# Side-chain swaps in a nanobody against NudJ

NudJ is a Nudix-family phosphatase from Gammaproteobacteria. The site modelled here spanned a helix, neighbouring strands and several loops, mixing acidic side chains with hydrophobic patches.

Target sequence: MCWTPHATVATIVERDGRFLMVEENSDGKRVFNQPAGHVEEDETIVAAAVRETLEETGWQVRPESLVGLYTYKAPSNGVTYYRFCFVATLLARGQDYRLDDDIIATHWFSRDELHERHDQLRSPLVLQCIDDYLAGRRYPLEFVTEHSALRSDPTSP

Starting nanobody: QVQLVESGGGLVQTGGSLRLSCAASGRSLRNYIIGWFRQAPGKEREFVSSIYLRRGITFYANSVKGRFTISRDNAKNTVYLQMNSLKAEDTAVYYCAAMRISAGTVDFALDYEYWGQGTQVTVSS

Here is the predicted structure of the unmutated complex.
């Protein structure tokens, strides 16, 4: 048997004291999360953060730093998640797009508004990541180092 | 390795329309943005419009919003720029370009990795 964790990314984007949040359907419930999702095969962890944020919110972002790497065993499915949480800044807003089927809307919530909604958050990590960010936790983006051997093209003949 | 070939340029009167095409070939463009830039003589290359191929998310420069529409046909691996209500100010060489979504900002030409040869658009009074 082979146990595997799920590598996931999340982005914290703050604007005017409010955080970019995604409202999504999860197991029949409407919950709030940072823009977030799985790292895909042959995708760098940082690139996954940019991709998920763009696809879920329509915003292109630039990751600036890492808040932390978090582990969480979800009670609902027993899966262990490795969550790489980044700080990112807004670049461009896209349009003429359809959100993922599970994404209901995007919102800008203050920390206090998120606290009032703690039972509606996707996991305890949602608010924990925000609080660590507000406490000033930052690691250089280079903490996440991708080895370049097979990152771009397959080996040429 | 990605190759981009523009077509559809030409001469048109003010108020007219043209449709540019950018045919892409080479390796996977799954997480790429295809964009259009333009350059008039003596001016800097400027962003026009772009589209994220995987999800169809679009971006426009303010000067072209409402007049230009970018679209894609993933089966043909082609991006289109429909240009309506053309003005003299739209006269330029139009370039198709490609970047990874994580490489930088969609409106900054230096973040684009691949470029086409350009196609001339001339708008006359």
């Amino acid at each position: 048997m082979c146990w595997t964790p799920h590598a996931t990314v999340a982005t914290i984007v703050e604007r005017d004291g409010r955080f970019l949040m995604v409202e999504e359907n999860s197991d029949g419930k409407r919950v709030f999360n940072q823009p977030a999702g799985h790292v895909e095969e042959d995708e760098t962890i940082v690139a996954a953060a940019v991709r998920e944020t763009l696809e879920e919110t329509g915003w292109q972002v630039r990751p600036e730093s890492l808040v932390g790497l978090y582990t969480y065993k979800a009670p609902s499915n027993g899966v262990t998640y490795y969550r790489f949480c980044f700080v990112a800044t807004l670049l461009a807003r896209g349009q003429d797009y359809r959100l993922d089927d599970d994404i209901i809307a995007t919102h800008w919530f203050s920390r206090d508004e998120l606290h009032e909604r703690h039972d509606q958050l996707r996991s305890p990590l949602v608010l924990q990541c925000i609080d660590d960010y507000l406490a000033g936790r930052r690691y250089p983006l280079e903490f996440v180092t991708e080895h370049s051997a097979l990152r771009s093209d397959p080996t040429s003949p | 390795q990605v190759q981009l070939v523009e077509s559809g340029g030409g001469l048109v009167q003010t108020g007219g329309s043209l449709r540019l095409s950018c045919a892409a070939s080479g390796r996977s463009l799954r997480n790429y943005i295809i964009g259009w830039f333009r350059q008039a003589p003596g001016k800097e290359r400027e962003f026009v419009s772009s589209i994220y191929l995987r999800r169809g998310i679009t971006f426009y420069a303010n000067s072209v919003k409402g007049r230009f529409t970018i679209s894609r046909d993933n089966a043909k691996n082609t991006v289109y720029l429909q240009m309506n209500s053309l003005k003299a100010e739209d006269t330029a060489v139009y370039y198709c370009a490609a970047m990874r979504i994580s490489a930088g900002t969609v409106d900054f030409a230096l973040d684009y990795e691949y470029w086409g040869q350009g196609t001339q658009v001339t708008v006359s009074s």

Every structure and binding outcome below was computed, and none was measured. A script chose the swaps, all in the nanobody, and each design was built on the running best and compared with it. Numbering is sequential along each chain, not an antibody scheme, and the nanobody's binding loops are called CDR1, CDR2 and CDR3.

## Arg54Asn/Met99Gln/Thr105Tyr

Arg54 in CDR2 formed salt bridges with target Glu40 and Glu55. In CDR3, Met99 grazed target Gln60, and Thr105 hydrogen-bonded to target Arg62. Computed binding went down sharply.

Tyr105 kept that bond and reached target Leu91, but Gln99 found no lasting partner and Asn54 only brushed target Glu55. Losing the salt bridges was the likeliest cost, though no swap was isolated.

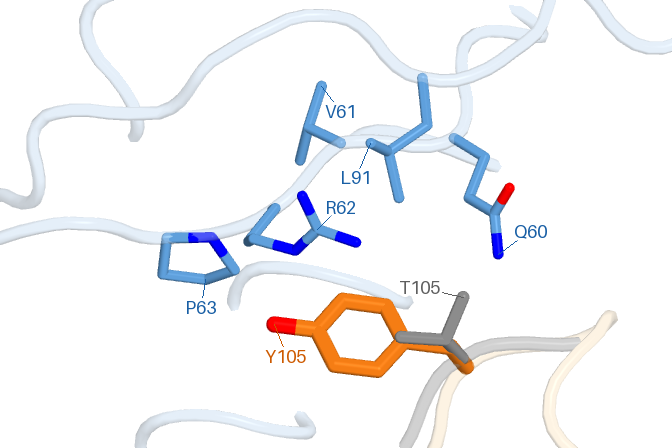
Thr105Tyr near target Gln60, Arg62 and Leu91, with the old side chain in gray overlaid on the new pose, the new one in orange and target residues in blue. Dashes in these pictures mark polar contacts in a single prediction; the description keeps to bonds found in a majority of the models.

## Arg54Leu/Phe59Leu

This design replaced the salt-bridging Arg54 along with Phe59, also in CDR2, whose ring lay against target Ala92, Arg93 and Gly94. Predicted binding was much weaker.

The nanobody could not be placed reliably, leaving no contacts to interpret. Removing both a charge and a broad aromatic surface may have left CDR2 poorly anchored.

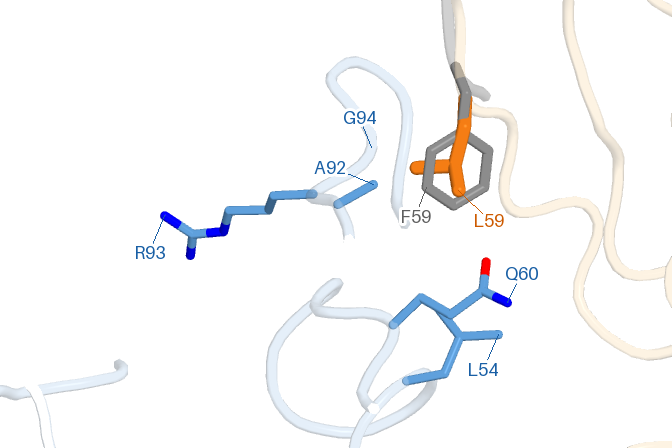
Phe59Leu with target Ala92, Arg93 and Gly94.

## Gly104His

Gly104 in CDR3 hydrogen-bonded to target Gln60 through its backbone. The calculation disfavored histidine here.

His104 lost that bond and merely skimmed target Gln60 and Arg62. Distant contacts also disappeared, including the salt bridge from nanobody Arg30 to target Glu40. Glycine probably allowed a close approach that a bulky residue could not reproduce.

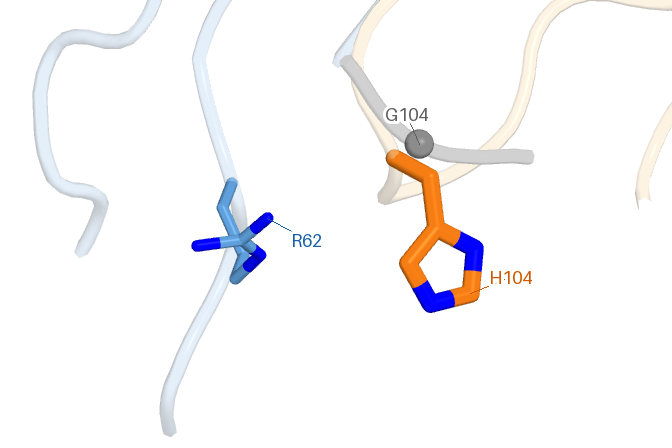
Gly104His beside target Arg62.

## Arg27His

Arg27 in CDR1 rested against target Asp153 in a salt bridge. The swap was predicted to be tolerated, but brought no gain and was not kept.

His27 leaned on target Thr155 instead. Either the salt bridge to the target's tail contributed little, or the new contact made up for it.

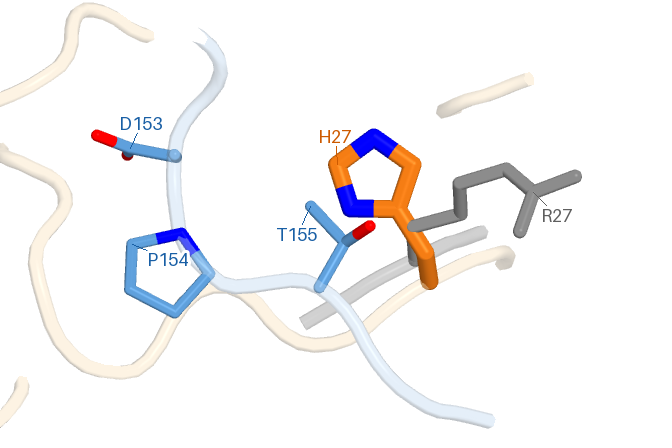
Arg27His with target Asp153, Pro154 and Thr155.

## Tyr52Leu/Val106Thr

Tyr52 in CDR2 lay across Leu54 and Glu55 of the target helix and hydrogen-bonded to the glutamate. In CDR3, the Val106 backbone bonded to target Gln60. The pair was predicted to be very damaging.

Thr106 preserved its backbone bond, whereas Leu52 reached only target Leu54. Leucine has no hydroxyl to offer a carboxylate, which made it the more likely culprit.

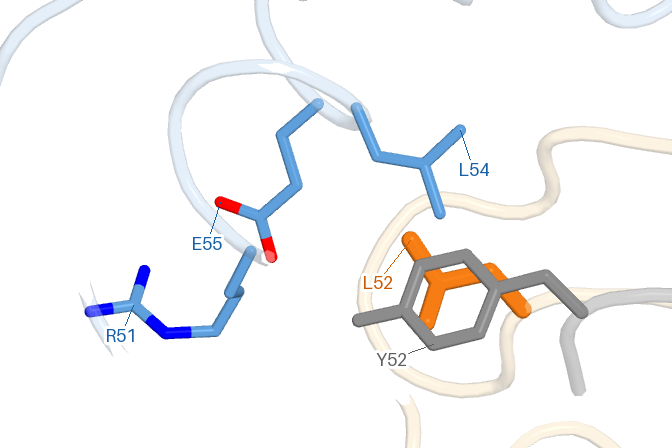
Tyr52Leu with target Arg51, Leu54 and Glu55.

## Ser102Ala/Asp107Gln

In CDR3, Ser102 sat against target Ala47 and Val50, while Asp107 had no consistent partner. Computed binding went up, and this became the running best.

Ala102 touched the same residues, and Gln107 lightly met target Ala92. Alanine may have suited the nonpolar patch better than serine, but removing the charge at 107 could also have mattered.

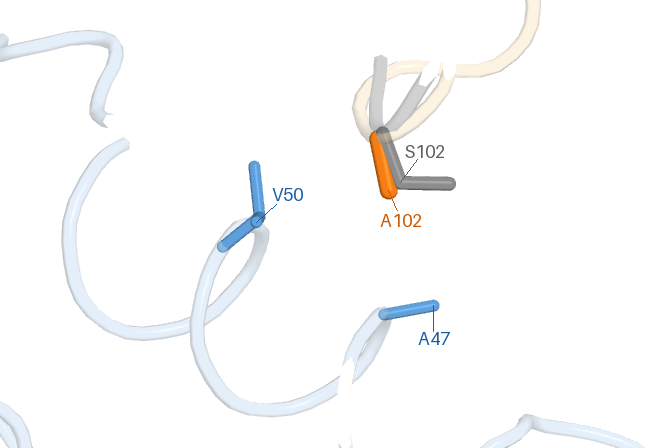
Ser102Ala with target Ala47 and Val50.

## Gly56Asp/Thr58Arg/Gly104Leu

In CDR2, Gly56 skirted target Gln95 and Asp96, and Thr58 hydrogen-bonded to both. Gly104 made its backbone bond to target Gln60. The calculation strongly disfavored the combination.

Asp56 stayed peripheral, though it brought negative charge near target Asp96. Arg58 kept the backbone pairing with target Gln95 and bonded to the backbone of target Asp96. Leu104 lost its bond, as histidine had, and nanobody Ala102 slipped off target Val50. Crowding at 104 plausibly accounted for part of the drop.

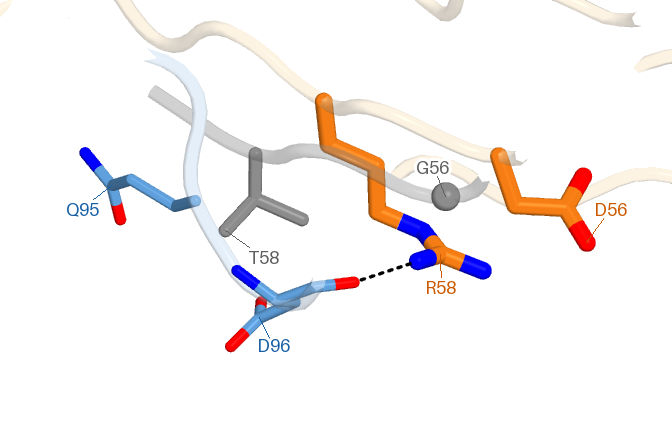
Thr58Arg/Gly56Asp with target Gln95 and Asp96.

## Tyr52Ile/Ile57Val

Tyr52 engaged target Leu54 and Glu55, while its CDR2 neighbour Ile57 nestled among target Leu54, Gly94 and Tyr97. Predicted binding came out far weaker.

Ile52 retained only target Leu54, and Val57 only target Tyr97. The smaller side chains probably loosened this hydrophobic cluster, on top of giving up the tyrosine's hydrogen bond.

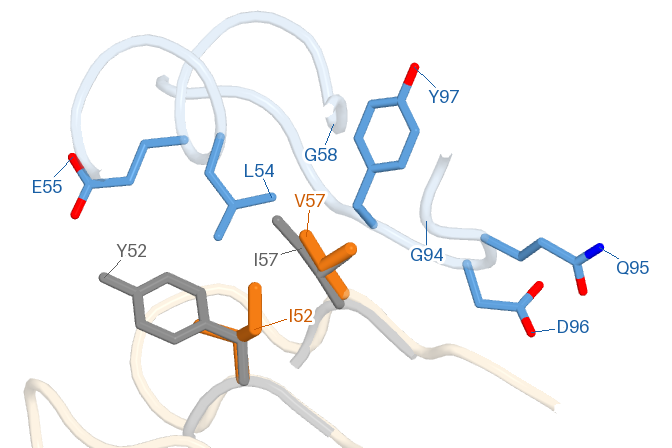
Ile57Val/Tyr52Ile with target Leu54, Glu55, Gly94 and Tyr97.

## Tyr52Arg/Gly56Ile/Ile101Leu

Tyr52 lay on the target helix, Gly56 bordered target Gln95 and Asp96, and Ile101 in CDR3 rested on target Arg51. Together, these swaps were expected to hurt badly.

Arg52 formed a salt bridge with target Glu55 but left target Leu54. Ile56 made only glancing contacts, and Leu101 spread over target Val50, Arg51 and Leu54. A charge pair may have been a poor substitute for the tyrosine ring, although the other swaps could have contributed.

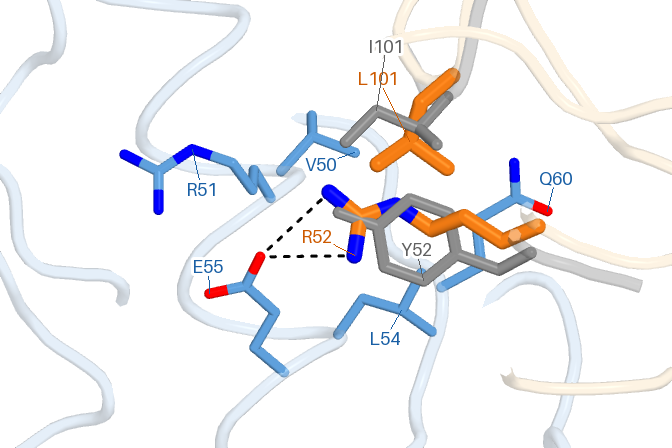
Ile101Leu/Tyr52Arg with target Val50, Arg51, Leu54 and Glu55.

## Ile101Val

This swap trimmed a carbon from Ile101, which leaned on target Arg51. Computed binding was essentially unchanged, and the running best stayed.

Val101 made only faint contact with target Val50, Arg51, Leu54 and Gln60. The extra reach of isoleucine apparently added little.

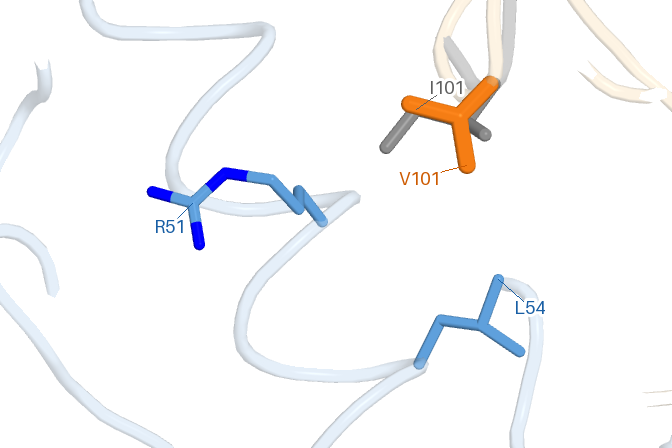
Ile101Val with target Arg51 and Leu54.

## Thr105Asp

In the running best, Thr105 of CDR3 lay against target Leu91. Aspartate was predicted to be advantageous and was carried forward.

Asp105 touched the same leucine, so the contacts did not explain the gain. Attraction to nearby target Arg62 was possible, but no salt bridge appeared.

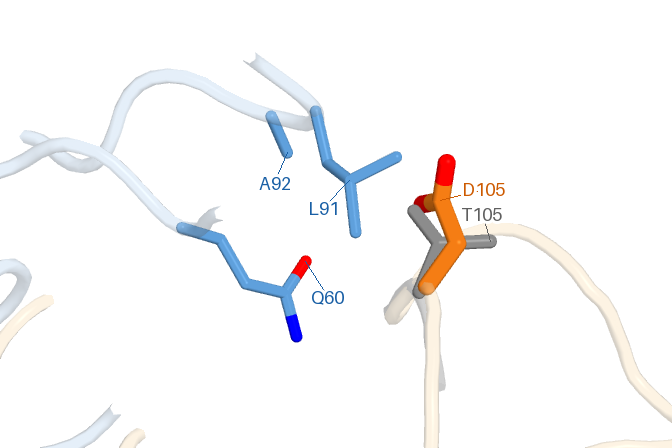
Thr105Asp with target Gln60, Leu91 and Ala92.

## Arg54Phe/Ile101Asn

Arg54 bridged target Glu40 and Glu55 despite the nearby positive charge of target Arg51, which Ile101 touched. Computed binding went down steeply.

Phe54 scarcely reached target Glu55, and Asn101 only skimmed the helix and target Gln60. As with the earlier Arg54 swaps, the lost charge was a likely cause, perhaps compounded by a polar side chain at 101.

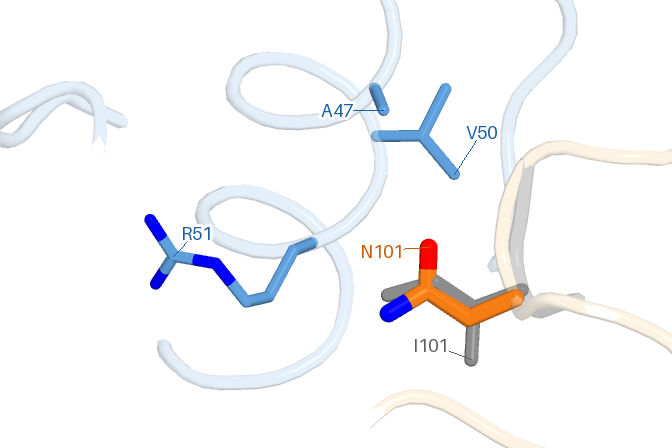
Ile101Asn with target Ala47, Val50 and Arg51.

## Arg100His/Ile101Val/Ala103Gly

Of these CDR3 residues, only Ile101 had a stable partner, target Arg51. The calculation favored the design, making it the running best.

Val101 held that contact, His100 brushed target Ala47 and Asp153, and Gly103 remained unengaged. Since valine alone had been neutral, the gain probably involved the other swaps, perhaps through loop shape or charge. The contacts offered no clear explanation.

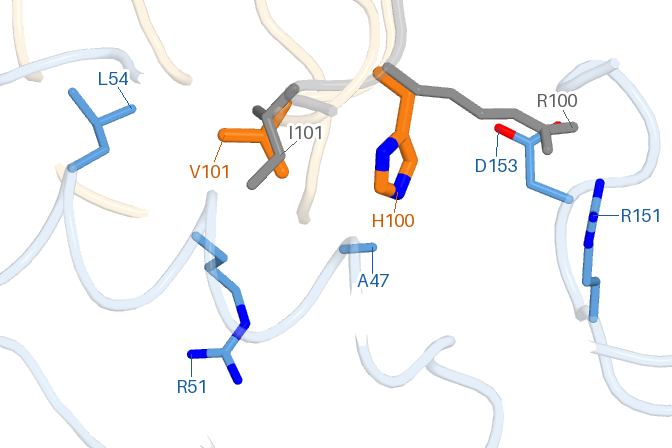
Ile101Val/Arg100His with target Ala47, Arg51 and Asp153.

## Asn31Ser/Tyr52Arg/Phe59Trp

Asn31 in CDR1 grazed target Glu43 and Arg51, and Tyr52 covered target Leu54 and Glu55. Phe59 lay against target Gln60, Ala92, Arg93 and Gly94. The design was predicted to be highly damaging.

Ser31 made no lasting contact, and Arg52 had only a salt bridge to target Glu55. Trp59 gained target Leu54 but left target Ala92 and Arg93. Elsewhere, nanobody Arg27 lost its salt bridge and Val101 came off target Arg51. The CDR2 swaps may have disturbed the fit of the whole interface.

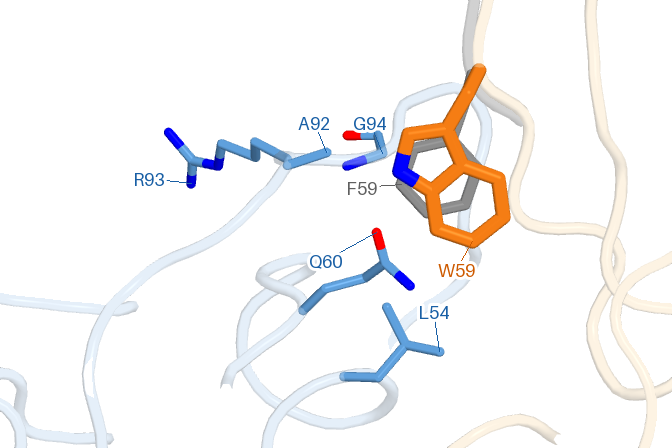
Phe59Trp with target Leu54, Gln60, Ala92, Arg93 and Gly94.

## Ala102Phe

Ala102 in CDR3 fitted against target Ala47 and Val50. Phenylalanine was expected to hurt and was not kept.

Phe102 touched those same residues, so its partners did not explain the loss. The patch may simply have offered too little room for a ring.

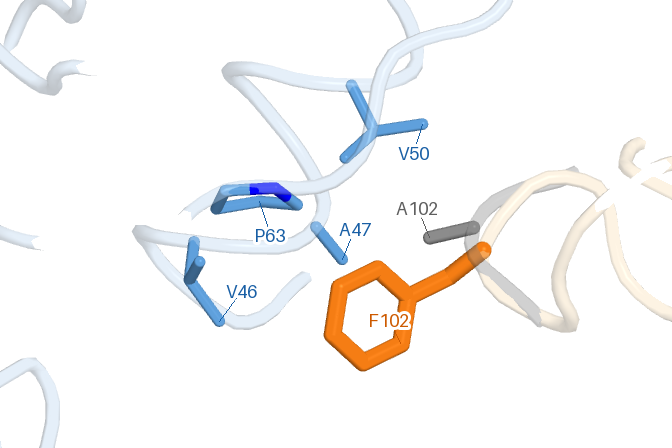
Ala102Phe with target Val46, Ala47, Val50 and Pro63.

## The best design

The best design carried Arg100His/Ile101Val/Ser102Ala/Ala103Gly/Thr105Asp/Asp107Gln, all in CDR3. Its predicted binding was much stronger than that of the starting nanobody, and its interface was modelled with confidence.

Final sequence: QVQLVESGGGLVQTGGSLRLSCAASGRSLRNYIIGWFRQAPGKEREFVSSIYLRRGITFYANSVKGRFTISRDNAKNTVYLQMNSLKAEDTAVYYCAAMHVAGGDVQFALDYEYWGQGTQVTVSS

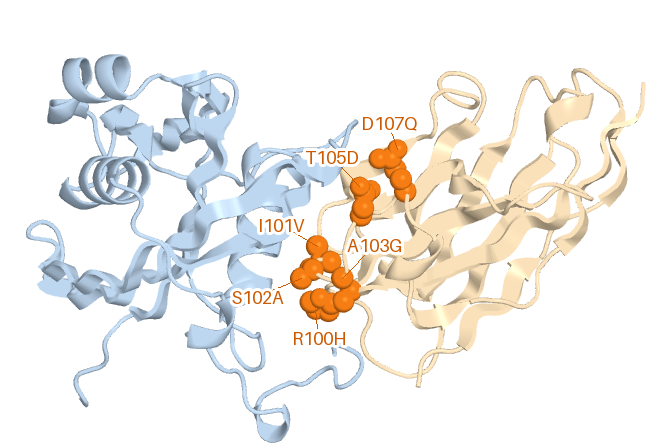
The final complex, with the target in pale blue, the nanobody in pale orange and side chains that differ from the start as orange spheres.

## What NudJ wanted from a binder

The predictions favored keeping CDR2 intact. That meant tyrosine at 52 for both packing and hydrogen bonding to the helix, and arginine at 54 facing target Glu40 and Glu55. Nanobody Ile57 and Phe59 supplied hydrophobic contact, while Thr58 paired with the backbone of target Gln95. Every design that altered CDR2 was strongly disfavored, although each combined several swaps. Nanobody Arg30 and Arg55 also met acidic target residues but were never varied, and position 27 tolerated histidine.

In CDR3, the calculation favored valine or isoleucine at 101, a small nonpolar residue at 102, glycine at 104 and aspartate at 105, with the backbone at 104 and 106 bonded to target Gln60. Nanobody His100, Gly103 and Gln107 were supported only in combinations. The predictions argued against bulk at 102 or 104, against removing the positive charge at 54, and against trading the tyrosine at 52 for an aliphatic side chain or arginine.